Editing a nanobody against protein N-terminal glutamine amidohydrolase

The target is protein N-terminal glutamine amidohydrolase from Endopterygota.

Target sequence: MSTNNDANLIIFPNIAECSYVSCYCEENVWKLCELVKKTHPRELSKCYAVFVSNDRRTVPLWRQKAGRDEDKLVIWDYHVFFMHNPSPHRCLVFDLDTTLPFPTYFHKYVTETFRSDHAVPPEHRRFFRVIPAETYLEEFSSDRRHMRRPDGSWIKPPPSYPPIQTAGKEIIIIKLFYE

Starting nanobody, numbered sequentially along the chain: QVQLVESGGGSVQAGGSLRLSCAASGNILNGWAVGWFRQAPGKEREGVAALVPGLRKPYYADSVKGRFTVSLDNAKNTVYLQMNSLKPEDTALYYCAAMRIRKGYDPLDPEEYDYWGQGTQVTVSA

Every structure and binding outcome described here comes from computation, with no experimental measurement behind it.

The first candidate puts glycine in place of the binder's Asn30 in CDR1, with leucine for Ile101 and serine for Lys103 in CDR3. These edits are predicted to render the binder far less potent at binding the target. Position 30 stops touching the target's Arg56, and position 101 keeps Thr58 but loses Trp76. Ser103 hydrogen-bonds to the target's Asp77 but gives up the lysine's packing against Cys23, Cys25 and Trp76. The pose shifts, perhaps for want of this support, and the starting design stays.

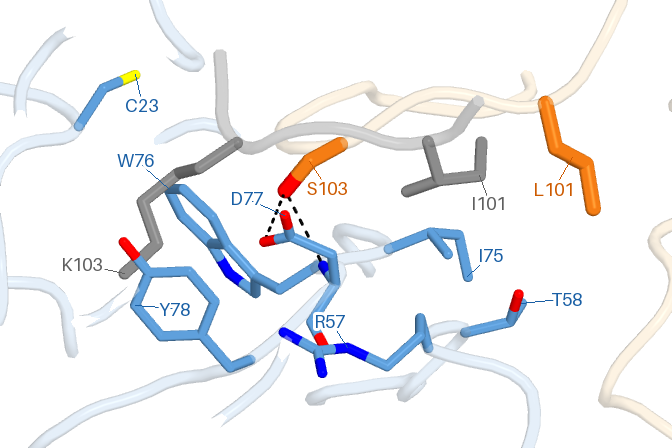
Serine for Lys103 and leucine for Ile101 near the target's Cys23, Thr58, Trp76 and Asp77, with old side chains gray, new ones orange and target residues blue. Here and below, any dashes link polar atoms that lie close in one sampled model; the text counts only contacts that most of the models share.

The next candidate has glutamine in place of Lys103 and aspartate in place of Gly104, in CDR3. The pair appears inconsequential for predicted binding. Gln103 is long enough to preserve the lysine's packing, though the hydrogen bond to the target's His79 goes. Asp104 adds a hydrogen bond to the target's Ser22 and rests against Cys23, while the binder's Lys57 and Ile101 lose some packing. Gains and losses may cancel, and the pair is not kept.

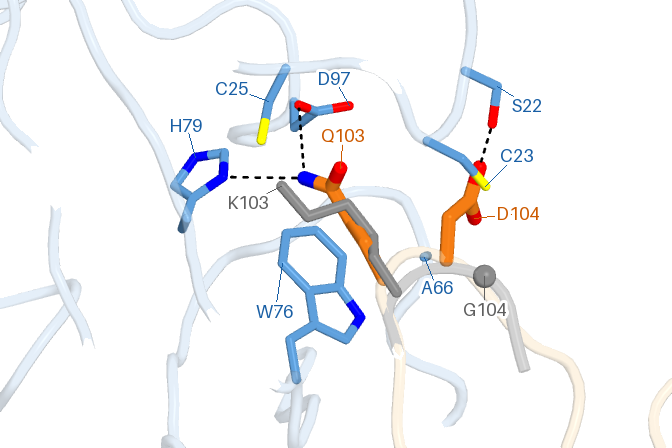
Glutamine for Lys103 and aspartate for Gly104, with the target's Ser22, Cys23, Cys25, Trp76 and His79.

Bearing tyrosine in place of Gly31 in CDR1 and glutamine in place of Gly54 in CDR2, the binder is predicted to bind much less strongly. Both glycines only graze the target, near its Thr58. The variant cannot be placed reliably, so contacts cannot show which edit is at fault, and both are dropped.

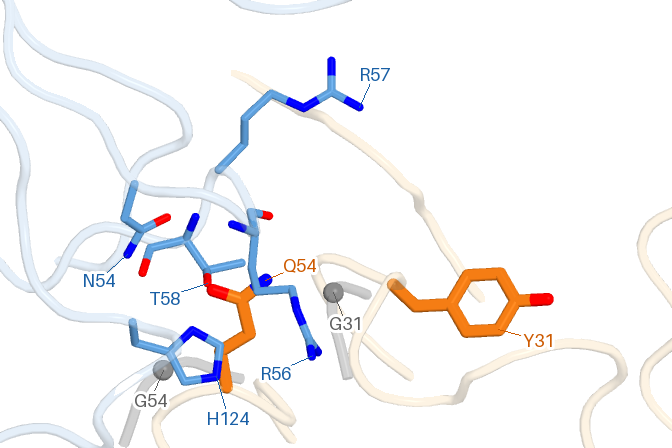
Tyrosine for Gly31 and glutamine for Gly54, laid onto the earlier pose near the target's Arg56, Arg57, Thr58 and His124.

Aspartate in place of Gly54, with arginine in place of Glu111 in CDR3, renders the binder more potent in the prediction. Where glycine offered almost nothing, Asp54 forms a salt bridge with the target's Arg56 and packs against His124. Arg111 makes a backbone hydrogen bond to the target's Arg149, which the glutamate scarcely reached. Pairing opposite charges is a plausible source of the gain, though neither edit is tested alone. This becomes the best design so far.

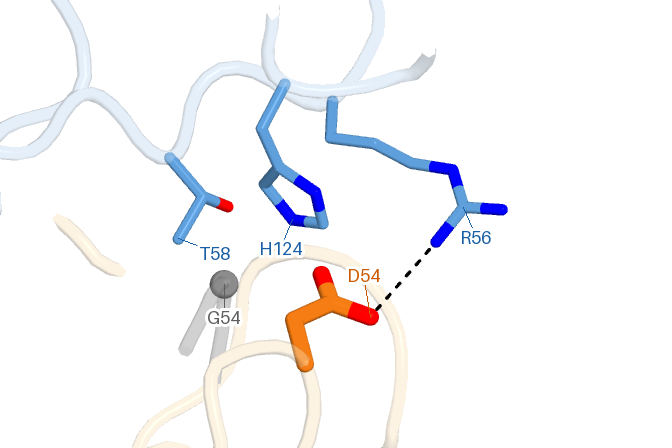
Aspartate for Gly54 beside the target's Arg56, Thr58 and His124, with the old binder laid onto the new pose.

Proline in place of Arg102 and glycine in place of Asp106, both in CDR3, appear highly detrimental to predicted binding. Arg102 lies against the target's Ile155, and Asp106 forms a salt bridge with Arg68. No dependable pose emerges for the variant. Proline restricts a backbone, while glycine loosens it and here removes a charge, so either could unsettle the loop. Neither is kept.

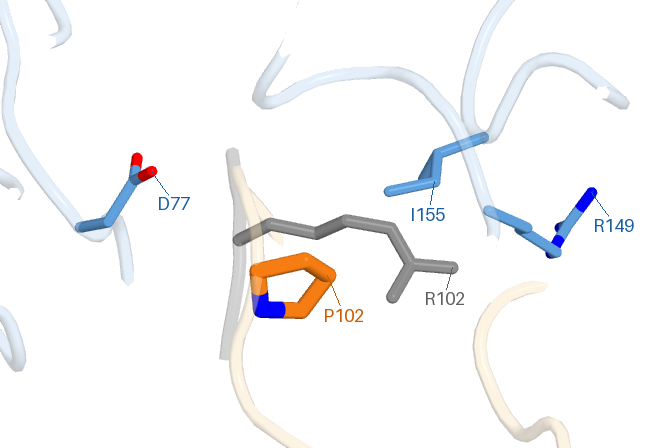
Proline for Arg102, with the target's Asp77, Arg149 and Ile155.

With phenylalanine in place of Leu55 in CDR2 and glutamate in place of Pro107 in CDR3, the binder is expected to bind with roughly unchanged strength. The ring retains the leucine's contacts with the target's Thr58, Pro60, Ile75 and His124 but misses Pro121. Glu107 replaces packing against the target's Arg68 with a salt bridge. An added charge pair need not bring a net gain, and the best design so far stands.

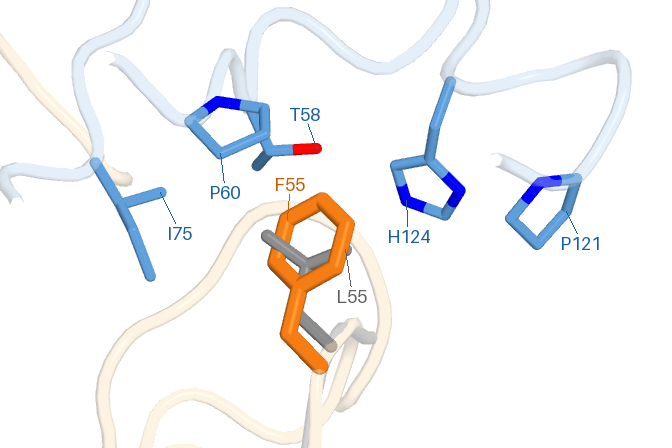
Phenylalanine for Leu55 among the target's Thr58, Pro60, Ile75, Pro121 and His124.

Leucine in place of Tyr59 in CDR2 and serine in place of Asp106 render the binder far less potent, as modelled. Both original residues hold the target's Arg68, by packing and a salt bridge respectively. Leu59 touches the target's Leu73 instead, and Ser106 bonds only to the Arg68 backbone. The pose moves, and the binder's Asn30 loses the target's Arg56. This suggests that the hold on Arg68 helps orient the binder. The edits are discarded.

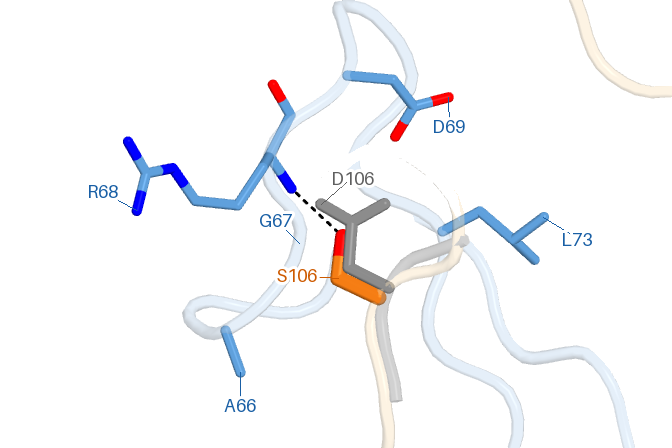
Serine for Asp106 near the target's Arg68, Asp69 and Leu73, with the old binder laid onto the new pose.

Phenylalanine in place of Leu55, now with tyrosine in place of Leu108 in CDR3, appears detrimental to computed binding. Tyr108 packs against the target's Arg68 just as leucine does, while Phe55 misses both Thr58 and Pro121. The rigid ring may fit this patch less closely, but its earlier appearance in a neutral pair means it cannot simply take the blame. Both leucines stay.

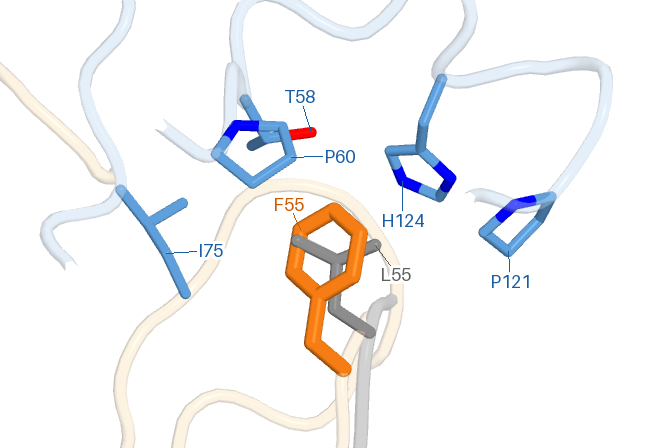
Phenylalanine for Leu55, shown with the target's Thr58, Pro60, Ile75, Pro121 and His124.

Bearing arginine in place of Leu55 and lysine in place of Ile101, the binder is predicted to bind far less strongly. Leu55 covers the largely nonpolar patch around the target's Pro60, and Ile101 rests on Ile75 and Trp76. The variant finds no convincing pose. Burying charges on such surfaces is probably costly, and the edits are dropped.

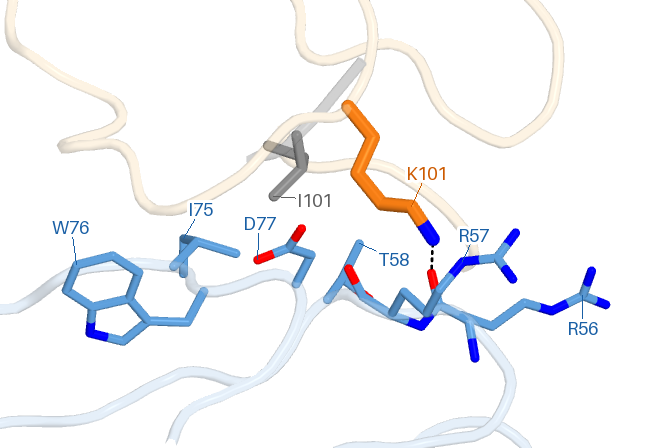
Lysine for Ile101 near the target's Thr58, Ile75, Trp76 and Asp77.

Methionine in place of Asn30, arginine in place of Val52 in CDR2 and isoleucine in place of Leu55 are predicted to render the binder much less potent. Asn30 hydrogen-bonds to the target's Arg56, which methionine's side chain is ill suited to do, and Val52 and Leu55 both touch Ile75. A long, charged arginine may not fit there, but without a trustworthy pose the cause stays open. None of the edits is kept.

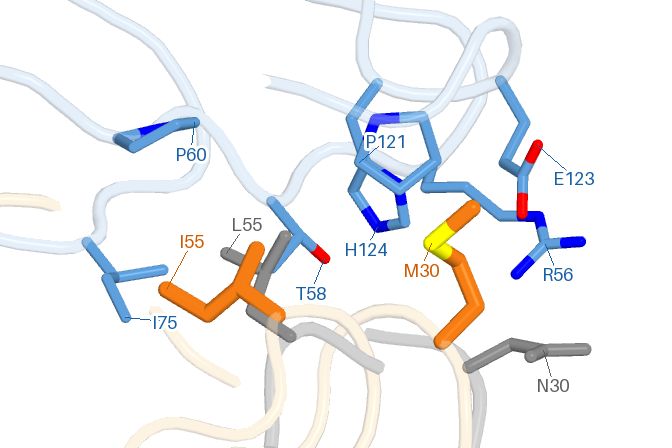
Isoleucine for Leu55 and methionine for Asn30, laid onto the earlier pose near the target's Arg56, Pro60, Ile75 and His124.

Glutamine in place of Lys103 and aspartate in place of Gly104 return, now alongside Asp54 and Arg111, and appear beneficial to predicted binding. Gln103 gives up the lysine's bonds to the target's Asp77 and His79, but still packs against Cys25 and Trp76 and now hydrogen-bonds to Tyr78. Asp104 keeps glycine's backbone bond to the target's Lys156, adds hydrogen bonds to Ser22 and the Cys23 backbone, and packs against Trp76. These gains seem to outweigh the like charge of the target's nearby Asp97. The pair is carried forward, and its earlier neutral result suggests that an edit's value depends on the rest of the binder.

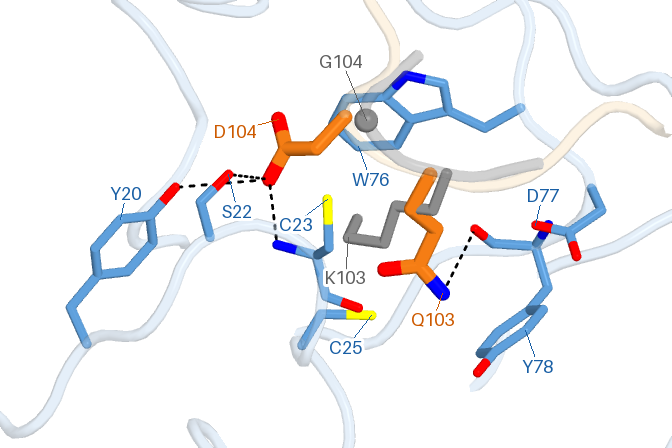
Glutamine for Lys103 and aspartate for Gly104, with the target's Ser22, Cys23, Cys25, Trp76 and Tyr78.

Bearing arginine in place of Gly31 and valine in place of Ala33 in CDR1, plus tyrosine in place of Lys57 in CDR2, the binder is expected to bind more strongly. Arg31 reaches beyond glycine's range to bond with the backbone of the target's Tyr178 and Glu179, and packs against Arg57 despite their like charges. Tyr57 trades a salt bridge with the target's Asp69 for a hydrogen bond, and still covers Leu73 and Ile75. Position 33 makes no lasting contact before or after. Credit cannot be divided among the edits, and all enter the best design so far.

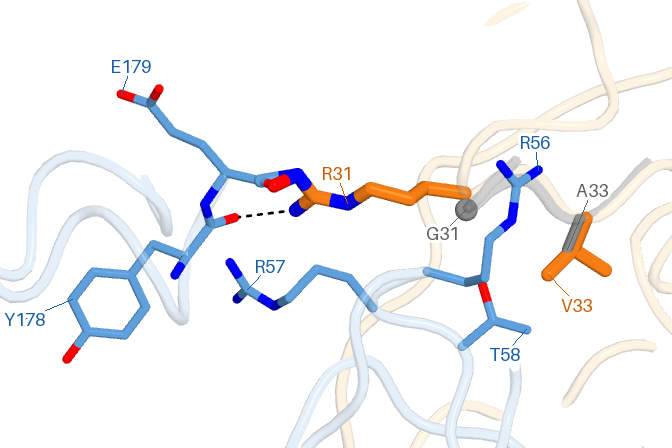
Arginine for Gly31 and valine for Ala33, with the target's Arg57, Thr58, Tyr178 and Glu179.

Tryptophan in place of Asp104 and serine in place of Pro107 render the binder less potent in the model. Trp104 spreads onto the target's Lys65 and Ala66 and bonds to Asp97, but forfeits the hydrogen bonds to Ser22 and Cys23. Ser107 loses the proline's contact with the target's Arg68. Broader packing apparently fails to repay these losses, and the edits are set aside.

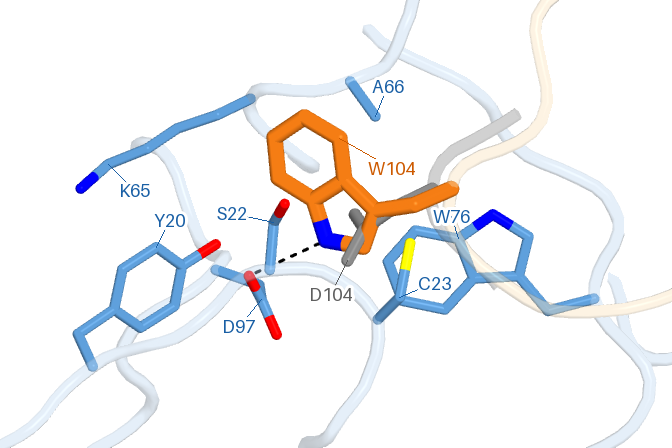
Tryptophan for Asp104 among the target's Ser22, Cys23, Lys65, Ala66, Trp76 and Asp97.

Isoleucine in place of Asp54 and leucine in place of Arg111 appear strongly detrimental to predicted binding. Ile54 packs against the target's Thr58 and His124 but cannot reproduce the salt bridge to Arg56 or the hydrogen bond to His124. Leu111 makes a backbone bond to the target's Arg149, so that bond does not need arginine. The lost aspartate is therefore the likelier cause, and neither edit is kept.

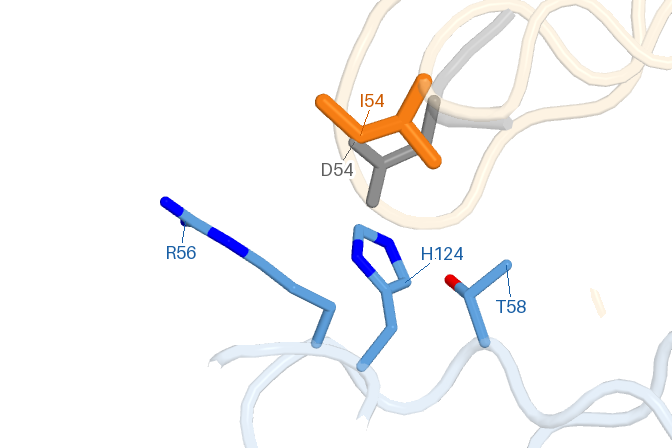
Isoleucine for Asp54 beside the target's Arg56, Thr58 and His124.

With isoleucine in place of Leu55 and arginine in place of Pro107, the binder is predicted to bind less strongly. Ile55 touches the same target residues as leucine. Arg107 leaves the target's Arg68, possibly repelled, and bonds to the Leu73 backbone. Elsewhere, the binder's Tyr57 and Asp104 lose their hydrogen bonds to the target's Asp69 and Lys156, which may explain the decline. The edits are not adopted.

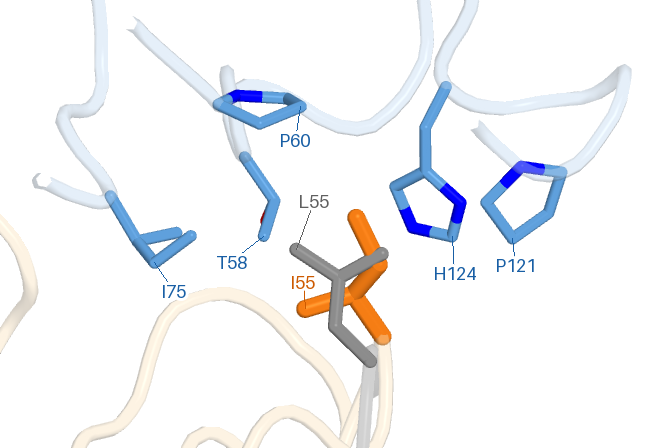
Isoleucine for Leu55 among the target's Thr58, Pro60, Ile75, Pro121 and His124.

The best design overall carries Arg31, Val33, Asp54, Tyr57, Gln103, Asp104 and Arg111. It has a confidently modelled interface and is predicted to bind far better than the starting nanobody.

Final sequence: QVQLVESGGGSVQAGGSLRLSCAASGNILNRWVVGWFRQAPGKEREGVAALVPDLRYPYYADSVKGRFTVSLDNAKNTVYLQMNSLKPEDTALYYCAAMRIRQDYDPLDPREYDYWGQGTQVTVSA

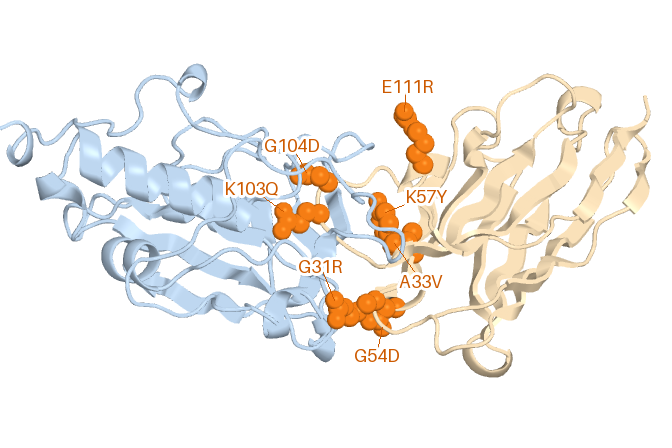
The final complex, with the target pale blue, the binder pale orange and side chains that differ from the start as orange spheres.

Against this target, the predictions favor a nonpolar core, with the binder's Val52, Leu55 and Ile101 covering the target's Thr58, Pro60, Ile75 and Trp76, and Tyr57 extending over Leu73. Around it they favor acidic side chains at binder positions 54 and 106, facing the target's Arg56 and Arg68, with Tyr59, Pro107 and Leu108 also packing against Arg68. Near the target's Ser22, Cys23 and Tyr78, they favor polar residues that both pack and hydrogen-bond, as Gln103 and Asp104 do. A long hydrogen-bond donor at binder position 31 can reach the target's Tyr178 and Glu179.

Since the edits come in groups, the cautions apply to combinations. The predictions disfavor those that put positive charges in the nonpolar core, remove the acids at positions 54 or 106, shorten position 103 to serine, introduce proline at 102, or trade the hydrogen bonds of Asp104 for bulk.